# Shaping a minibinder against a DOMON-like domain

An arginine sits in one loop of this site, in the company of tryptophans, phenylalanines and acidic side chains. The target is a DOMON-like domain-containing protein from Akkermansiaceae, possibly a single domain of it, and the binder is a 68-residue minibinder. All structures and binding outcomes here are computed, not measured.

Target sequence: MTSIIQDPSRTSPQLIEKDWYGAPVAPPLAYSFALSRDELIFKASRQAPARIHPDAQPGRFQPELWRYDTAEFFIAAAEGGRYLEFNLCPNGAWWACAFDAARQAAAEPPPSGVSAAGQCSAEGWSCEAHLPLSELKRLGIDPCRCRLVATAILNTPEQIFLTTADSSDGEPDFHRPDTWPTAAVGA

Starting binder: MYRRKFSQEELRKFVEHAASLEDDELREHFSELLENLDDMTAEEIEAEVEAFFARHPELSFYWRAFQF

Structure prediction before any mutation:
């Protein structure tokens, strides 16, 4: 169950401790989702060094983050095919794309007004992103009635894939909206 | 996400989606490709798709989002 907490000061991170195939991930990926009055807030961290996209600049939009360590989420309208993919580099670079159906990019541009930041060291990393709710609404997504999954791509040095989806059959493919649980929104 | 081989059925979904978009270059090219798709192998379809985006790199995010 993917949880969204309506008070950012009260969030506790959840952990992803196994990869796509069920193999242990140590240290785990930590993540959280929160709602403020006007933003969805995604945070991720891990107590290990990160492999960072060489062109990634904190706070900047950066394509192809998936080639390196990235924390991600997918948020879908409760019904229909519309969803947003959001990728967050441990240093705070980010990328997003709206979709009309699995892997079918929508014409609507990614969210405006995203702020993102991160800090990386040899001991670990933490990052966060703030997405305006008005932009999610423009894209047809209501976080109070959505399906939501956290994912990650880590390089250890082999690339591994982490997901909170209800199932992870076959080869890794995060774009499986039918496996994404309804978000639990709480106080 | 890693790139994998795509079946003809998967590529058909991409071509159908591209033909449905409002961009004139995408719509014209991919509507024509869709009409011929049953006579093409997956390799031929992928080659045609890649040739189009080589000529139109400003639109390539649609193909990259499908692949990755």
């Amino acid at each position: 169950m993917t949880s969204i907490i309506q008070d950012p000061s009260r969030t506790s991170p959840q952990l992803i401790e196994k990869d796509w195939y069920g193999a242990p991930v140590a240290p785990p990926l930590a993540y959280s989702f929160a709602l403020s009055r006007d933003e969805l807030i995604f945070k991720a961290s891990r107590q290990a060094p990160a492999r960072i996209h060489p062109d990634a600049q904190p706070g900047r939009f950066q394509p192809e983050l998936w080639r390196y360590d990235t924390a991600e989420f997918f948020i879908a309208a409760a019904e229909g095919g519309r969803y947003l993919e959001f990728n967050l580099c441990p240093n705070g670079a980010w990328w997003a794309c709206a979709f009309d159906a699995a892997r079918q990019a929508a014409a609507e541009p990614p969210p405006s007004g995203v702020s993102a930041a991160g800090q990386c060291s040899a001991e670990g990393w933490s990052c966060e992103a703030h997405l305006p709710l008005s932009e999610l609404k423009r894209l047809g997504i209501d976080p109070c009635r959505c399906r939501l999954v956290a994912t990650a791509i880590l390089n250890t040095p082999e690339q591994i894939f982490l997901t909170t989806a209800d199932s992870s059959d076959g080869e890794p493919d995060f774009h499986r909206p039918d496996t994404w649980p309804t978000a639990a929104v709480g106080a | 996400m890693y790139r994998r081989k795509f079946s003809q059925e998967e590529l058909r979904k991409f071509v159908e989606h591209a033909a449905s978009l409002e961009d004139d270059e995408l719509r014209e090219h991919f509507s024509e490709l869709l009409e011929n798709l049953d006579d093409m192998t997956a390799e031929e379809i992928e080659a045609e798709v890649e040739a189009f985006f080589a000529r139109h790199p400003e639109l390539s995010f649609y193909w990259r989002a499908f692949q990755f």

Edits always name binder residues, and each candidate is built from the best design so far and compared with it.

## The fourth helix and its partners

True or false: A65->G changes binding very little? False; predicted binding deteriorates. The binder's A65, in its fourth helix, rests against target F99, and with glycine there the model cannot place the binder reliably. Losing the methyl group may cost both this nonpolar contact and some helix stability.

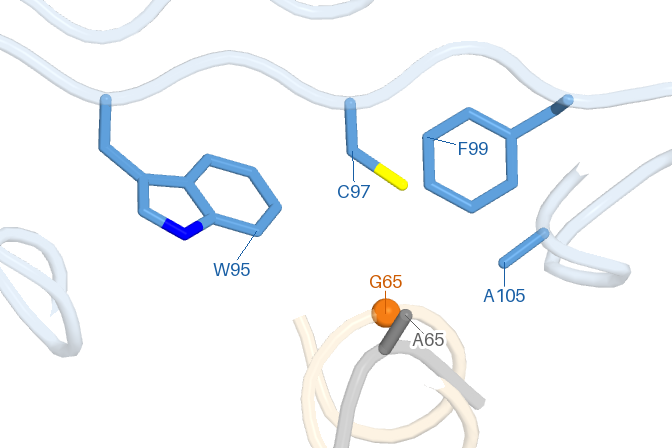
A65->G beside target W95, C97, F99 and A105, with the old side chain gray, the new one orange and target residues blue. These views use one predicted model apiece and draw its polar contacts as dashes; some don't hold up in repeat predictions, and the text doesn't count them.

How does the F66->G/Q67->G/F68->H candidate bind? It is predicted to bind far more weakly. In the starting binder, F66 lies against target R103 and hydrogen-bonds to it through the backbone, Q67 grazes the same arginine, and F68 leans on target W66. No dependable pose survives. Stripped side chains and a floppier chain end are plausible causes, but the edits cannot be separated.

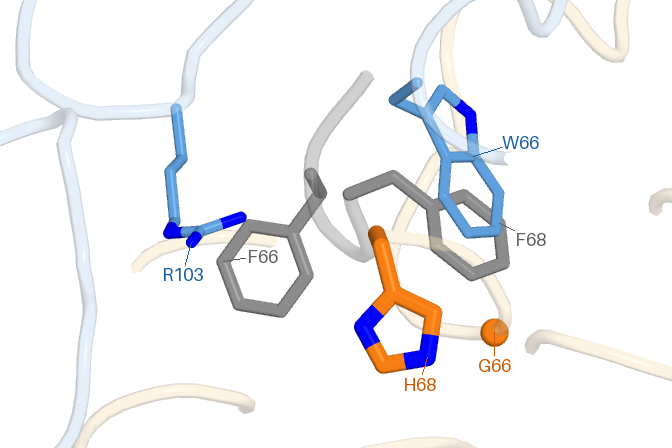
F66->G and F68->H, laid onto the earlier pose, with target W66 and R103.

Does H17->N/Y62->L/R64->A undermine what the design already does well? Yes, severely, according to the prediction. H17, in the binder's first helix, touches target D100 and Q104 and hydrogen-bonds to Q104 and the A105 backbone. In the fourth helix, Y62 covers target A105, while R64 just reaches target P63 and E64. All three replacements are smaller, which may leave too little contact to define a pose; none emerges clearly.

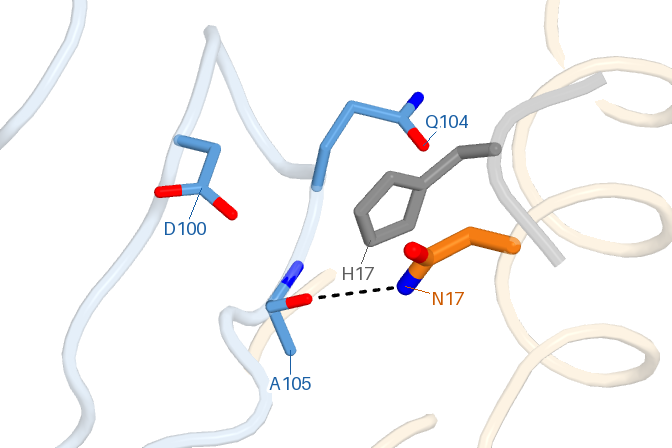
H17->N with target D100, Q104 and A105.

Would E50->R/Y62->H/A65->G disrupt binding? Yes, predicted binding is badly disrupted, and the pose is uncertain. The binder's E50, in the third helix, has no lasting target contact. The other edits shrink the side chains that meet target A105 and F99. A65->G is unfavorable alone in this design, but the further loss could come from either companion.

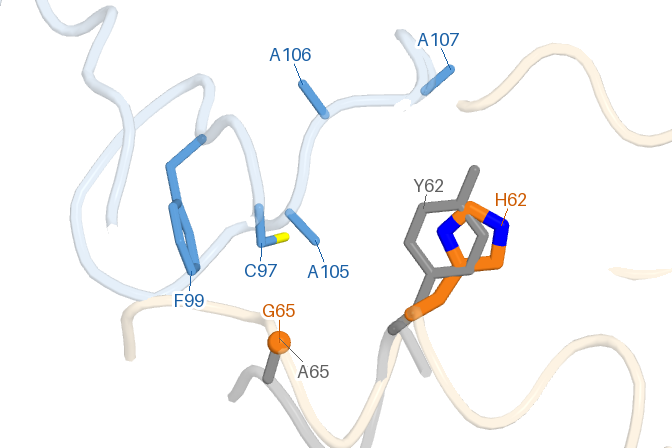
Y62->H and A65->G, laid onto the earlier pose, with target C97, F99 and A105 to A107.

## The two ends of the chain

True or false: M1->F/L21->F/F66->Y makes little difference? False; predicted binding deteriorates sharply. The binder's M1 only brushes target W66, and its loop residue L21 makes no consistent contact. Tyrosine adds a hydroxyl to the ring that meets target R103 and might fit poorly there, but without a trustworthy pose no single edit can be blamed. The starting binder remains the best design so far.

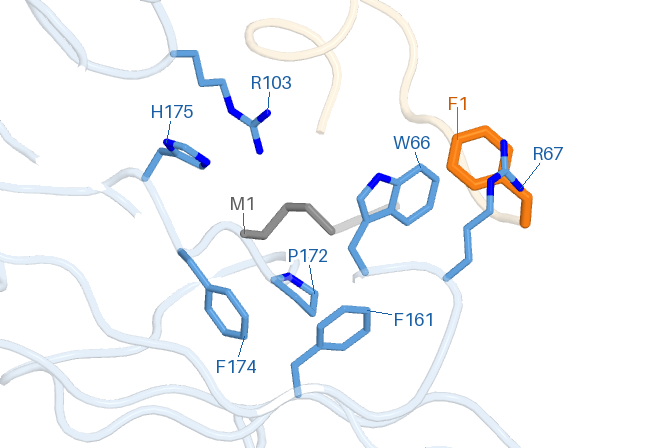
M1->F, laid onto the earlier pose, with target residues including W66, R103 and F161.

How does the F68->S candidate bind? It is predicted to bind far more tightly. Where phenylalanine lies against target W66, the terminal serine instead sits against target W95, hydrogen-bonds to E85 and H175, and makes backbone hydrogen bonds with R103 and H175. A small polar residue seems able to settle among these partners. Elsewhere, binder A65 gains contact with target W95 and binder F6 with target R103, although binder E10 now approaches the like-charged target D173. This edit is carried forward.

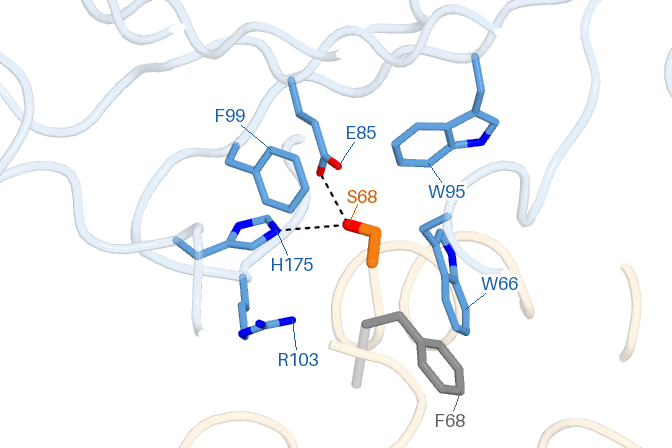
F68->S with target W66, E85, W95, F99, R103 and H175.

Does M1->G undermine the best design so far? No, it is predicted to keep pace. The methionine has no steady partner in this design, so there is little to lose. The glycine backbone hydrogen-bonds to target E72 and E85, yet brings no clear gain, and M1 stays.

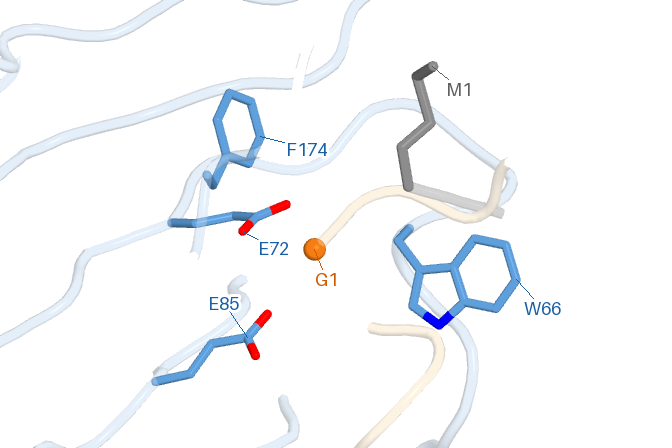
M1->G, with the old binder laid onto the new pose, beside target W66, E72, E85 and F174.

Would S68->V disrupt binding? Yes, the predicted disruption is large. Valine rests on target W66, as phenylalanine does, and gives up serine's hydrogen bonds to target E85, H175 and R103. It is fairly small, but it is branched and has no hydroxyl, which suggests that this spot needs polarity as well as compactness.

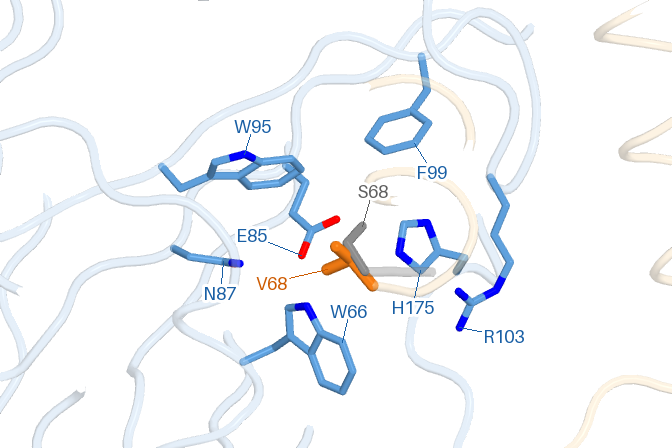
S68->V with target residues including W66, E85, W95 and H175.

True or false: S68->H leaves binding much as it is? False; predicted binding falls steeply. Histidine touches target W66, E85 and W95 and hydrogen-bonds to E85 and N87. However, the bonds to target R103 and H175 disappear, and binder A65 loses contact with target W95. Polarity alone appears insufficient: the ring is probably too bulky to sit as serine does.

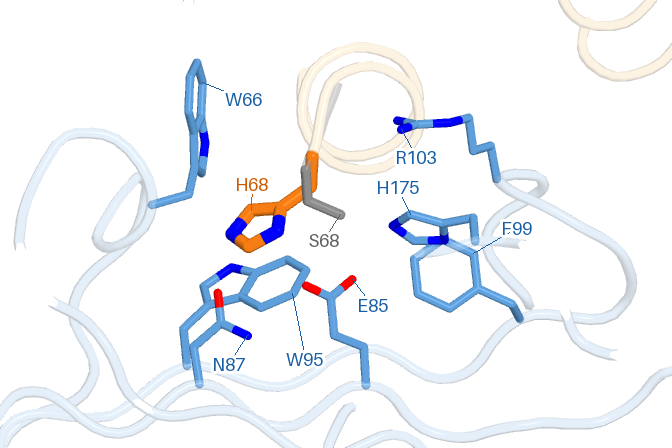
S68->H with target residues including E85, N87, W95 and H175.

How does the M1->G/F6->Y/Q67->Y candidate bind? It is predicted to bind far more weakly, with no reliable pose. In the best design so far, binder F6, in the opening loop, lies against target R103, and binder Q67 against target W66. Since M1->G is neutral alone, suspicion falls on the tyrosines, one adding a hydroxyl and the other considerable bulk. Either or both could be responsible.

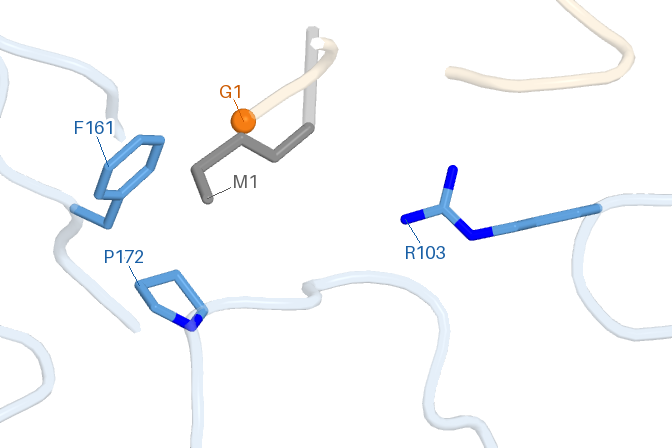
M1->G with target R103, F161 and P172.

## The helix face and the opening loop

Does A65->G undermine the design that carries S68? No, it is predicted to build on it. The binder's alanine presses on target W95, C97 and F99, whereas glycine only skims these, along with R103 and H175. Binder F61 gains contact with target A107, and binder E10 is no longer close to target D173.

The same edit is unfavorable in the starting binder, so context matters. Perhaps the methyl group is useful support when the chain ends in phenylalanine, but a small obstacle once serine anchors it. G65 is carried forward.

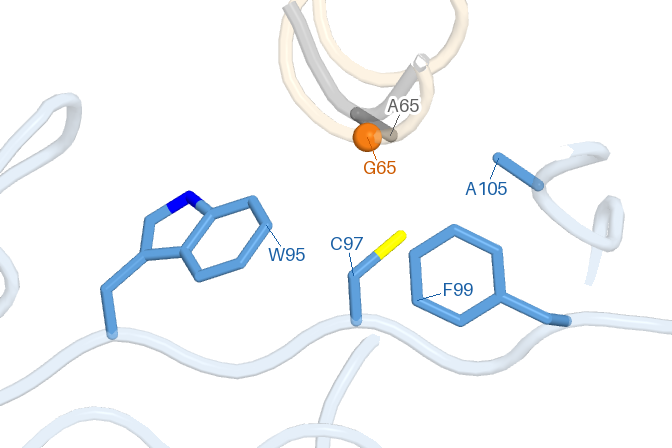
A65->G with target W95, C97, F99 and A105.

Would F66->L disrupt binding? Yes, predicted binding suffers greatly, and the model finds no convincing pose. This edit isolates the binder side chain that lies against target R103. Leucine is still hydrophobic but lacks a flat aromatic face, which is a good partner for arginine's positively charged group. That difference may explain the loss.

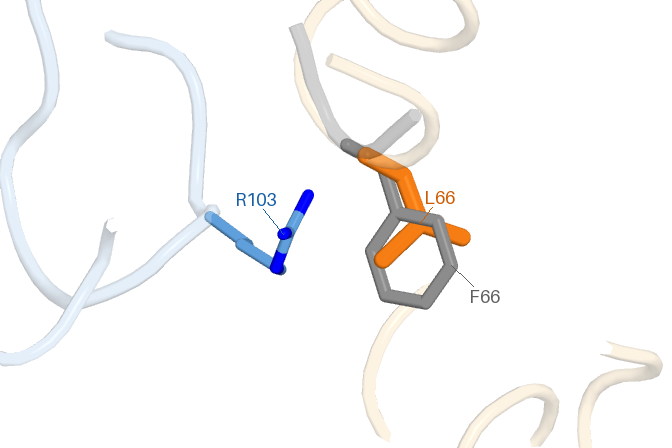
F66->L with target R103.

True or false: R3->P/A42->P/R64->L changes binding very little? False; predicted binding improves. The binder's R3 touches target F161 and F174 but sits near the like-charged R103, and proline gives up both the contacts and the repulsion. Position 42, in the third helix, has no steady target contact before or after. L64 trades a salt bridge with target E64 for packing against both P63 and E64. Charge relief, stiffening by proline and new packing could each contribute. All three edits are carried forward, with the credit undivided.

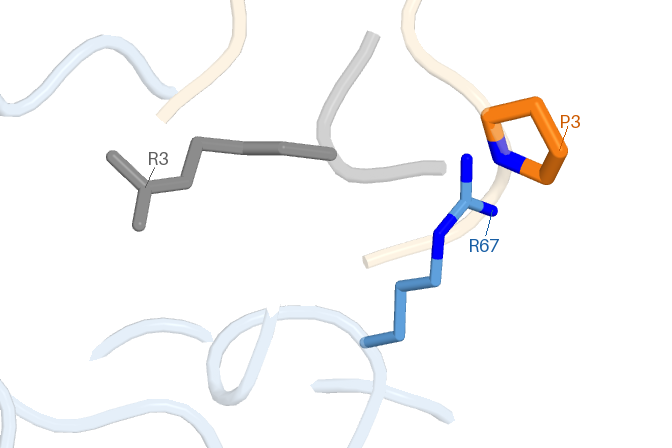
R3->P, with the old binder laid onto the new pose, beside target R67.

How does the Y2->F candidate bind? It is predicted to bind about as well as the best design so far. Either ring at this binder loop position makes only glancing contact with target Q159, so the hydroxyl seems to matter little. Y2 stays.

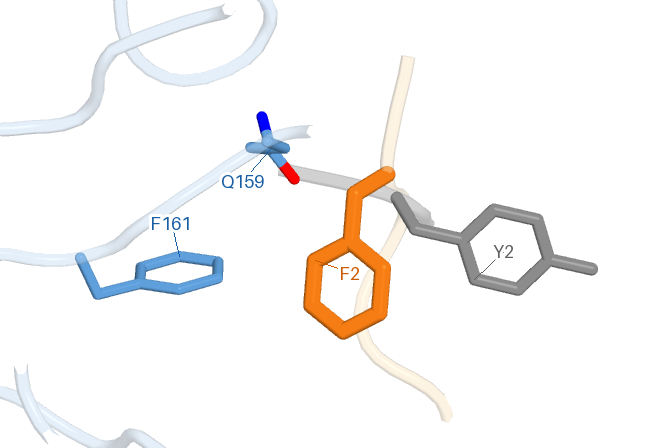
Y2->F with target Q159 and F161.

Does F66->I undermine what the design already does well? Yes, the predicted loss is large. Isoleucine keeps both the packing and the backbone hydrogen bond with target R103. Yet binder S68 loses its backbone bonds to target R103 and H175, and binder F61 leaves target A107. Together with the leucine result, this suggests that phenylalanine's shape helps position the neighboring residues.

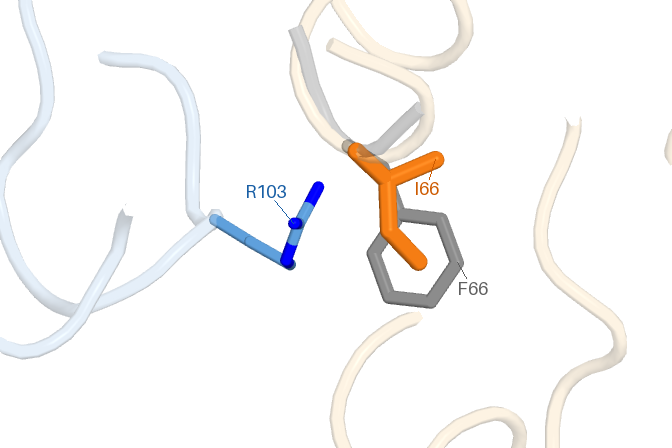
F66->I with target R103.

## What this target wants from a binder

The best design overall carries R3->P/A42->P/R64->L/A65->G/F68->S. It is predicted to bind far better than the starting binder, with a confidently modelled interface.

Final binder: MYPRKFSQEELRKFVEHAASLEDDELREHFSELLENLDDMTPEEIEAEVEAFFARHPELSFYWLGFQS

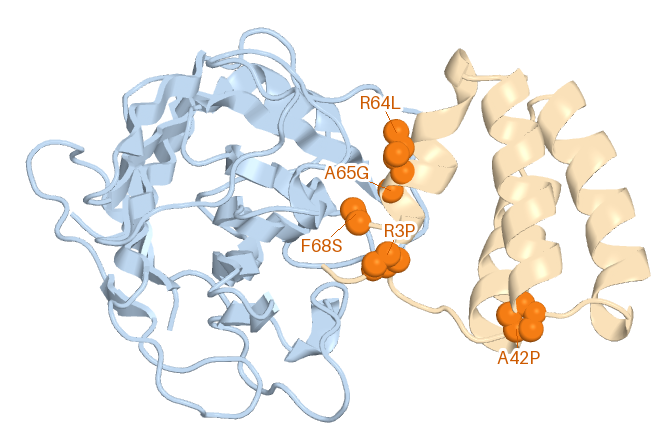
The final complex, with the target pale blue, the binder pale orange and side chains that differ from the start as orange spheres.

The predictions favor an interface centered on the binder's fourth helix and tail. Position 66 does best with phenylalanine against target R103. Position 68 favors small, polar serine, which sits against target W95 and hydrogen-bonds to E85, H175 and R103. Glycine is preferred at 65 in the design with that serine, though not in the starting binder.

Around this core, binder F61 and Y62 lay aromatic rings on target A107 and A105, L64 meets target P63 and E64, Q67 meets target W66, and H17 meets target Q104. Binder R4 forms a salt bridge with target D173, despite lying near R103. These supporting residues are not tested singly, so their preferences are less certain. Binder positions 1 and 2 tolerate the single edits tried.

The predictions argue against aliphatic replacements at 66, against bulky or nonpolar residues at 68, and against assuming that an edit behaves the same way once its neighbors change.